The target is aminoglycoside N(6')-acetyltransferase type 1 from Campylobacterales.

Target sequence: MLANLAVLLWDSHSNKELFDEFSKILTKENAQFFLKFANNEPIGFAQCSLRYDYVEGTKTTPVGYLEGIFVKEKYRNKGYAKELLAACEKWAKDKGCKEFASDCEINNIKSFSFHRAMNFTEANRIICFTKRLQD

Starting nanobody, numbered sequentially along its chain: QLQLVESGGGLVQPGGSLRLSCEASGFTSSNYIAYWYRQAPGKQRELVAFIISNGSTGYADSVKGRFTISRDNAKNTVYLQMNSLRPEDTAIYYCVTLVLSGGLWDEYWGKGTPVTVSS

Structure prediction before any mutation:
Amino acid sequence: MLANLAVLLWDSHSNKELFDEFSKILTKENAQFFLKFANNEPIGFAQCSLRYDYVEGTKTTPVGYLEGIFVKEKYRNKGYAKELLAACEKWAKDKGCKEFASDCEINNIKSFSFHRAMNFTEANRIICFTKRLQD
Amino acid sequence: QLQLVESGGGLVQPGGSLRLSCEASGFTSSNYIAYWYRQAPGKQRELVAFIISNGSTGYADSVKGRFTISRDNAKNTVYLQMNSLRPEDTAIYYCVTLVLSGGLWDEYWGKGTPVTVSS
Repeated sequence: MLANLAVLLWDSHSNKELFDEFSKILTKENAQFFLKFANNEPIGFAQCSLRYDYVEGTKTTPVGYLEGIFVKEKYRNKGYAKELLAACEKWAKDKGCKEFASDCEINNIKSFSFHRAMNFTEANRIICFTKRLQD
Repeated sequence: QLQLVESGGGLVQPGGSLRLSCEASGFTSSNYIAYWYRQAPGKQRELVAFIISNGSTGYADSVKGRFTISRDNAKNTVYLQMNSLRPEDTAIYYCVTLVLSGGLWDEYWGKGTPVTVSS
């Protein structure tokens, strides 16, 4: 997953050509990028994708997935994140998805609260185990 | 808790070079955007350069060809090599890192390191 260049462009006196290139990169991997403007200034973005491999708690394939969302601090709590997420959901629905999913770490209270506020339903909690294979 | 510490700023003559460092502690995410911005007195901040976790970089037009951003993942450190410095590069330089966690980007700021380019 590519990190999001759009945030850097918001803090600059911005090169539109670089922003357009960034948007193309984001859409090349069955992914979509949505940008929110206020007063002709970009203030937030969301990235979503289609996931074809198993997504915990889902029953269909592909699943629309929230990969990342950002709203500038001074524009938070004004409904912009909900707008961006709704755009992601519509895009996934238009692609034929029946489910939209996301995840967070079990101790990530901020993200958990965000997902509850956006009407996600908790599907499952998992404990991940790994083992290093040594010589 | 991710913390960012900048270093390498100072006074330098026009045409000189400086290398800024931004060392991150507590950083463990594989998804990040790191960038430098600068703010001169009485002016708005401006983007200087960025690097993302896949290695992609970008530069403001005003510094292209003179500045190079890079990252040493083993040291969790982002560098800004500044060559051919000009008086208009005088500013406080800030390191910023965005880290993706639980579908939310979180923003972490350094305190800034001053750079002065003058005779």

Every structure and every shift in binding described here is a computed prediction, not a measurement.

## Step 1: L100S

Which way does L100S, in the binder's CDR3 loop, shift affinity? Downward; predicted affinity drops.

Leu100 only grazes the target's Glu67 and Gly68, yet with serine the binder has no reliable placement. Such light contacts hardly explain the loss, so perhaps leucine helps shape the loop. The starting design remains the template, the best design so far.

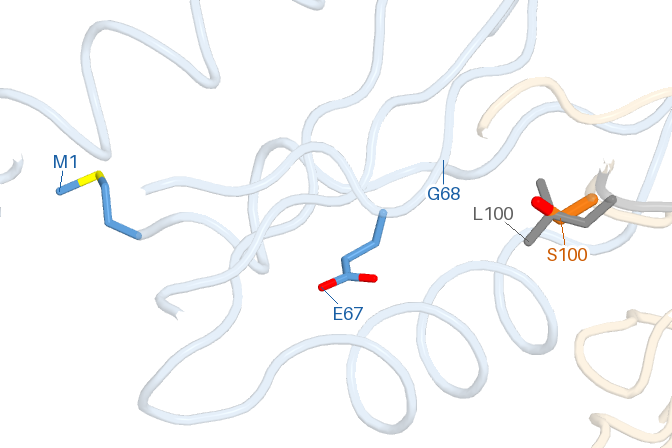
L100S beside target Glu67 and Gly68, with the old side chain gray, the new one orange and target residues blue. Dashes in these pictures mark polar contacts in a single prediction; the discussion ignores those that don't recur across predictions.

## Step 2: G103K

Is it correct to say that G103K, also in CDR3, outperforms the template? It is; predicted binding improves.

Gly103 offers only a backbone hydrogen bond to target Ile69. Lysine keeps it, lies against target Leu66 and His115, and forms salt bridges with target Glu67 and Asp103. Reaching this acidic patch probably outweighs repulsion from the target's nearby Arg51. As the pose adjusts, binder Asp106 gains a salt bridge to target Arg76, while binder Ser101 loses its hydrogen bond to target Glu105. G103K joins the template.

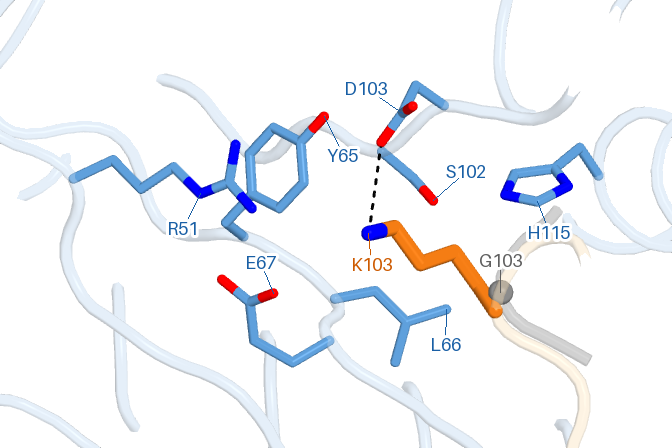
G103K among target Arg51, Leu66, Glu67, Asp103 and His115.

## Step 3: I33T

Is I33T, in CDR1, a gain, a loss or a wash? A wash, as predicted binding stays about level.

In this template Ile33 has no steady partner. Threonine's hydroxyl forms a hydrogen bond with target Asn4, and the binder shifts to touch target Ala6 and Val7. These new contacts bring no clear advantage, so Ile33 stays.

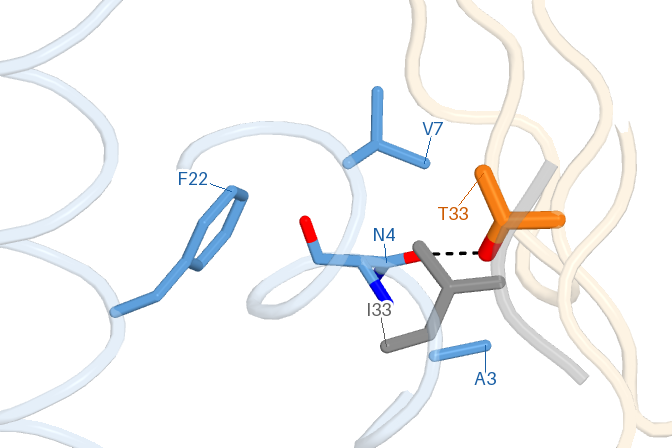
I33T near target Ala3, Asn4, Val7 and Phe22.

## Step 4: D106E

Does D106E, in CDR3, improve binding? No, it is predicted to be roughly neutral.

Aspartate and glutamate both form salt bridges with target Arg76 and Lys110. The negative charge seems to matter more here than the length of the side chain carrying it. The template is unchanged.

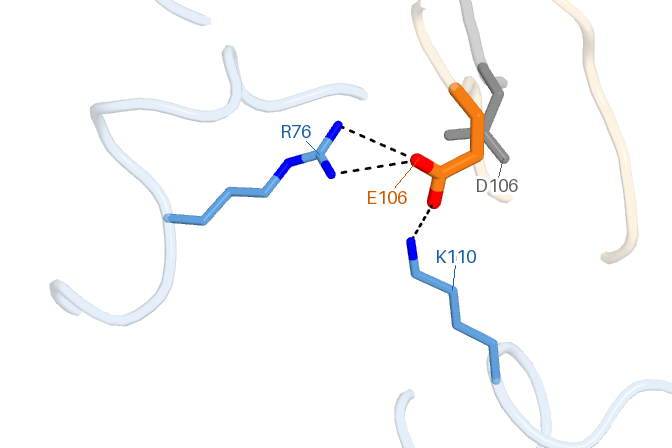
D106E with target Arg76 and Lys110.

## Step 5: L104H

Could L104H, in CDR3, give the binder a tighter hold? No, the predicted hold is far looser.

Leu104 nestles against target Lys110, Ser111 and Phe114, whereas the histidine variant finds no convincing pose. A rigid, polar ring is probably a poor substitute for leucine beside phenylalanine and the hydrocarbon stem of lysine. Leu104 stays.

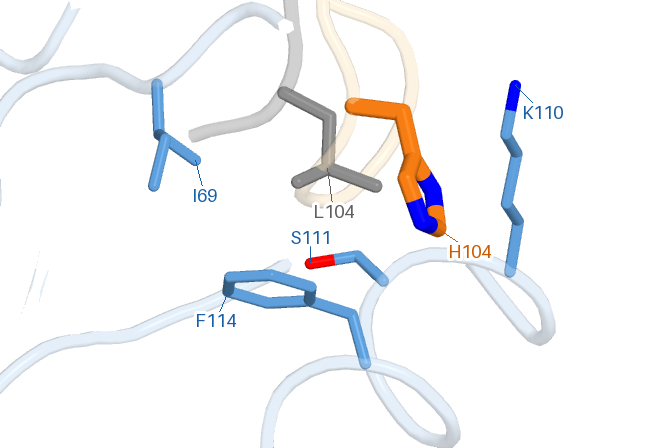
L104H overlaid on the earlier pose, with target Lys110, Ser111 and Phe114.

## Step 6: W105D

Is it true that W105D, in CDR3, would impair recognition of the target? True; predicted recognition suffers severely.

Trp105 rests on target Phe45, Gly68, Ile69 and Phe70, and its backbone hydrogen bonds to that of Ile69. With aspartate, the binder cannot be placed with confidence. The likely cause is the exchange of a broad nonpolar surface for a charge that is costly to bury. The change is dropped.

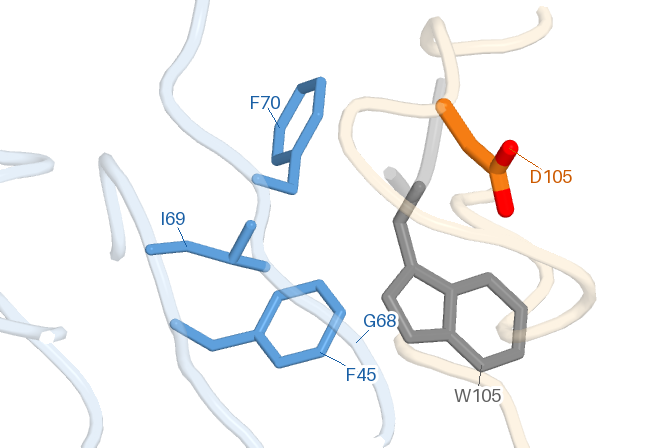
W105D against target Phe45, Gly68, Ile69 and Phe70.

## Step 7: W105L and D106E

In which direction do W105L and D106E together move affinity? Upward; affinity is expected to rise.

Leu105 touches the same target residues as tryptophan and keeps the backbone bond, while Glu106 retains both salt bridges. The pose shifts, bringing binder Tyr32 and Ile33 onto target Phe45 and letting binder Tyr35 hydrogen bond to the backbone of target Pro42. Binder Lys103 loses touch with target His115.

A smaller hydrophobic side chain may make room for CDR1. Since D106E alone is neutral, W105L is the likelier contributor, but it is not tested separately. Both changes enter the template.

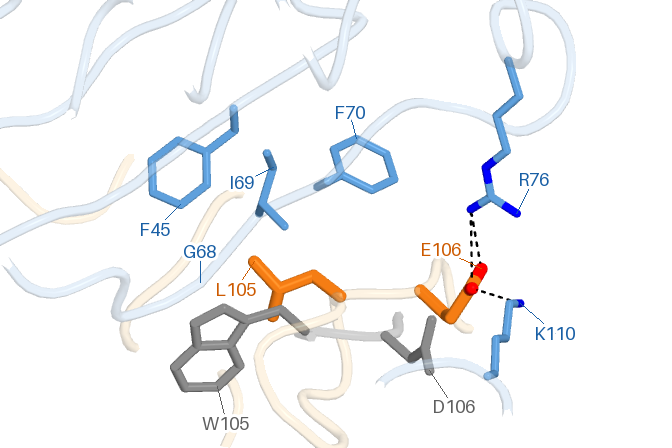
W105L and D106E with target Phe45, Ile69, Phe70, Arg76 and Lys110.

## Step 8: S53D and L104W

Is it fair to say that a variant with S53D in CDR2 and L104W in CDR3 beats the template? No, it is predicted to underperform by a wide margin.

Ser53 lies against target Phe33, and Leu104 against target Lys110, Ser111 and Phe114. The variant has no dependable pose. Aspartate may be unwelcome beside an aromatic ring, or tryptophan may crowd leucine's site, and the two effects cannot be separated. Neither change is kept.

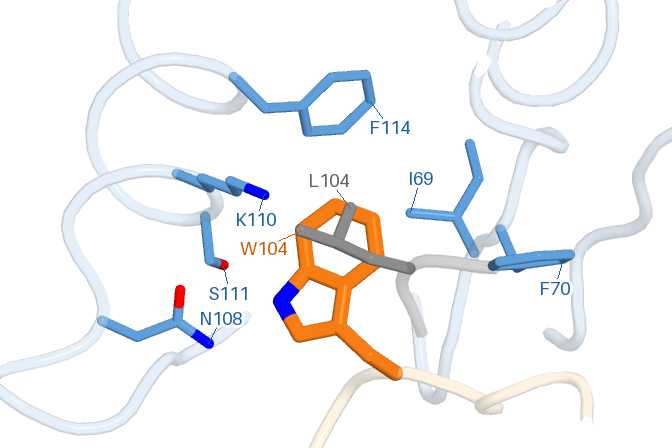
L104W among target Asn108, Lys110, Ser111 and Phe114.

## Step 9: I33T on the current template

Is I33T now a gain, a loss or a wash? A large predicted loss.

Ile33 now sits on target Phe45. Threonine again goes to target Asn4, also touching Ala3, and the shift costs binder Tyr32 its contact with target Phe45 and binder Tyr35 its bond to target Pro42. The change that is harmless in step 3 probably hurts here because CDR1 has useful contacts to lose. Ile33 stays.

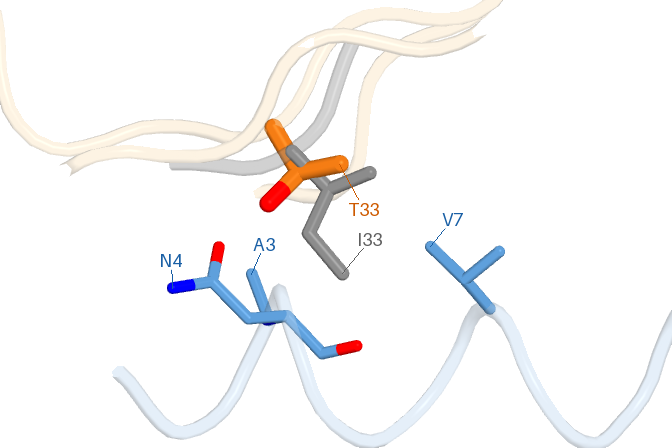
I33T near target Ala3, Asn4 and Val7, with the old binder overlaid on the new pose.

## Step 10: Y35P

Does Y35P, in CDR1, improve binding? No, it makes predicted binding worse.

Tyr35 touches target Pro42 and Lys72 and hydrogen bonds to the Pro42 backbone. Proline instead meets target Trp10 in a shifted pose, where CDR1 leaves target Phe45 and framework Tyr37 loses its hydrogen bond to target Glu41. Proline cannot donate a hydrogen bond and may also distort the binder's strand. The template keeps Tyr35.

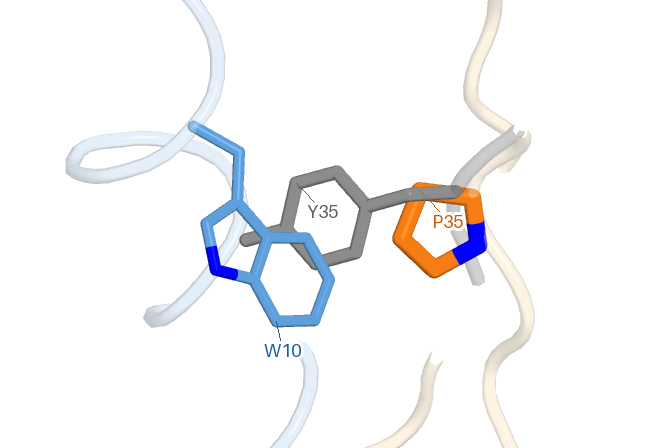
Y35P beside target Trp10, with the old binder overlaid on the new pose.

## Step 11: Y35R and K103L

Could Y35R in CDR1 and K103L in CDR3 tighten the hold? No, the modelled hold is much looser, and no trustworthy pose emerges.

Leucine cannot reproduce the salt bridge from binder Lys103 to target Asp103. Arginine, meanwhile, replaces the ring resting on target Pro42 and may be repelled by target Lys72. Either change, or both, could be responsible, and both are discarded.

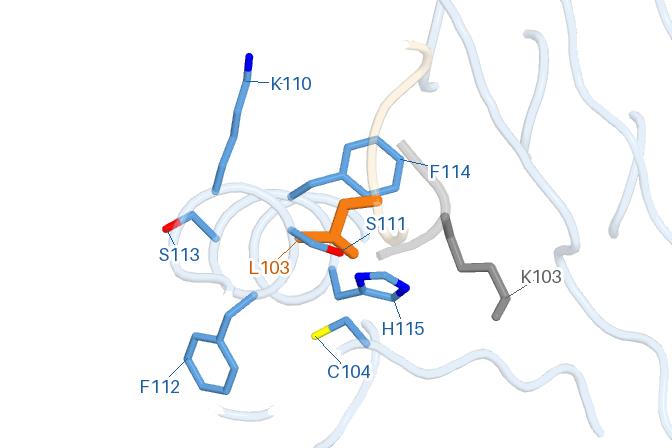
K103L overlaid on the earlier pose, with target Cys104, Ser111, Phe114 and His115.

## Step 12: N54D

Would N54D, in CDR2, impair recognition? Yes, predicted recognition falls sharply.

Asn54 merely brushes target Leu8, yet the similarly sized aspartate leaves the binder without a clear placement. The added negative charge is a suspect, but the contacts do not explain so large an effect. Asn54 stays.

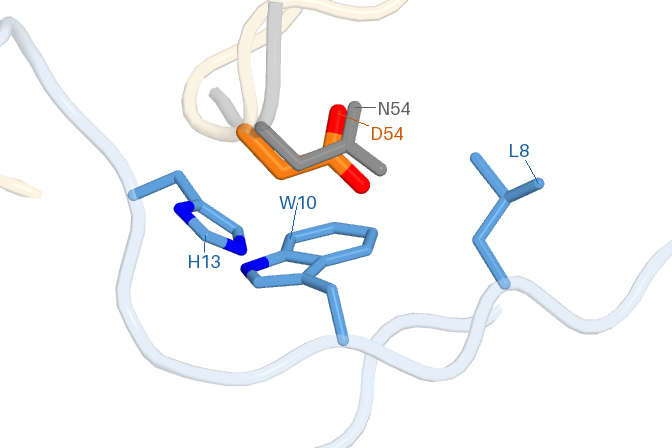
N54D overlaid on the earlier pose, with target Leu8, Trp10 and His13.

## Step 13: L100W

Which way does L100W, in CDR3, push affinity? Downward; the predicted drop is steep.

Leu100 still makes only glancing contact with target Glu67 and Gly68, and tryptophan yields no reliable pose. Small, polar serine and bulky tryptophan both lose, which suggests that the loop needs something close to leucine in size and character. The template is unchanged.

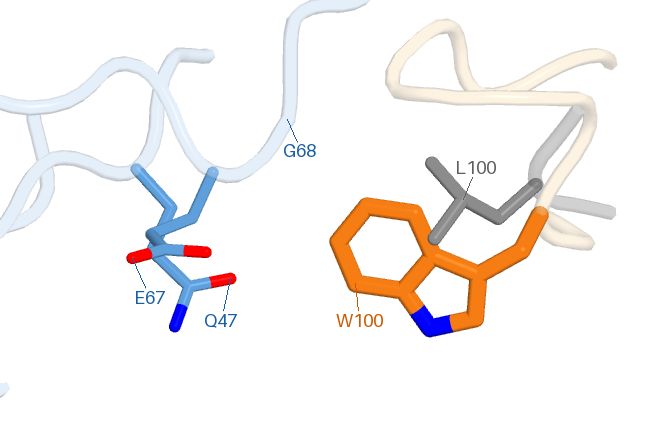
L100W near target Gln47, Glu67 and Gly68.

## Step 14: S53H

Is it correct that S53H, in CDR2, outperforms the template? Yes, it is predicted to bind better.

Serine touches only target Phe33, while histidine reaches Phe45 too. Its ring plausibly suits these aromatic neighbors, adding surface without necessarily adding charge. Binder Tyr35 also picks up a contact with target Glu41. S53H is carried forward.

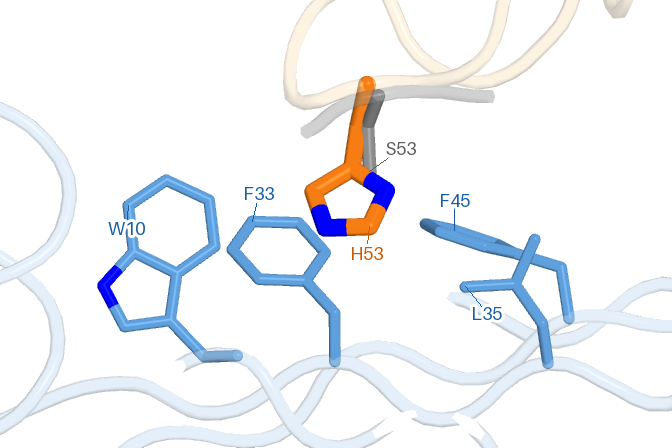
S53H among target Trp10, Phe33, Leu35 and Phe45.

## Step 15: E106Y

What about E106Y, in CDR3: gain, loss or wash? A heavy loss in predicted binding.

Glu106 pairs with target Arg76 and Lys110, whereas uncharged tyrosine only skims Lys110. The binder moves toward target Leu18, Phe22 and Ile25, giving up CDR1 contacts with target Glu41 and Pro42. Since aspartate and glutamate perform alike, the missing charge is the likely cause. Glu106 stays.

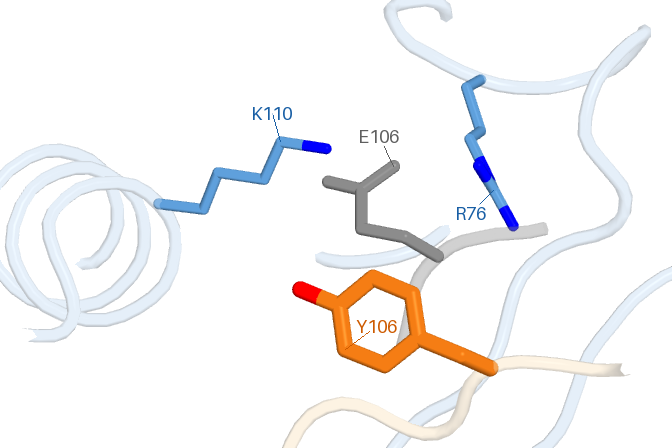
E106Y with target Arg76 and Lys110.

## Step 16: I52L

Does I52L, in CDR2, improve binding? No, predicted binding is far worse.

Ile52 leans on target Leu35. Leucine instead meets target Asn4 and Phe22, in a pose that takes binder Ile33 off target Pro42 and Phe45. The two side chains differ only in branching, so shape appears to matter here beyond hydrophobicity. Ile52 stays.

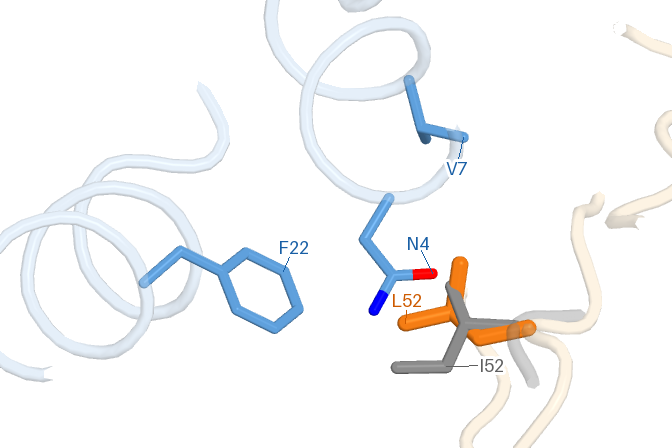
I52L near target Asn4, Val7 and Phe22, with the old binder overlaid on the new pose.

## What this target wants

The best design overall comes from step 14 and carries S53H, G103K, W105L and D106E. It is predicted to bind far better than the start, with moderate confidence in its modelled interface.

Final sequence: QLQLVESGGGLVQPGGSLRLSCEASGFTSSNYIAYWYRQAPGKQRELVAFIIHNGSTGYADSVKGRFTISRDNAKNTVYLQMNSLRPEDTAIYYCVTLVLSGKLLEEYWGKGTPVTVSS

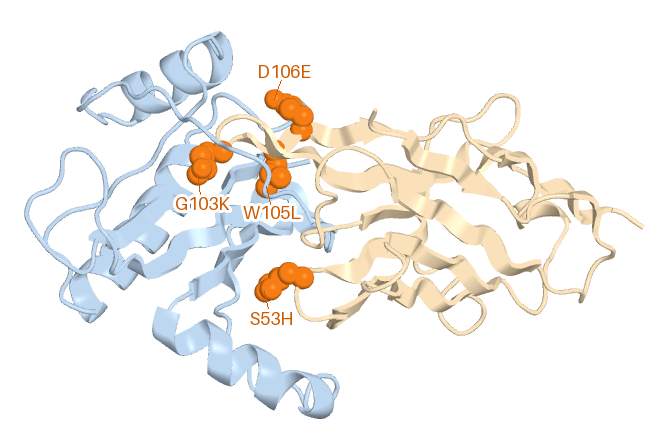
The final complex, with the target pale blue, the binder pale orange and the side chains that differ from the start as orange spheres.

The predictions favor an interface centered on the binder's CDR3. Position 103 suits lysine, which reaches the acidic patch around target Asp103, and position 106 needs an acid for target Arg76 and Lys110. Between them, leucines suit position 104, against target Phe114, and position 105, against target Phe45 and Phe70. Backbone hydrogen bonds tie binder positions 103 and 105 to target Ile69.

In the other loops, the predictions favor rings and well-fitted nonpolar side chains. Binder Tyr32, Ile33 and His53 gather around target Phe45, binder Tyr35 bonds to target Pro42, and binder Ile52 meets target Leu35.

They argue against histidine at binder position 104, aspartate at 54 or 105, proline at 35, and loss of the charge at 106. They also disfavor threonine at 33 once that position rests on target Phe45. Even lightly engaged Leu100 and seemingly interchangeable Ile52 are best left as they are.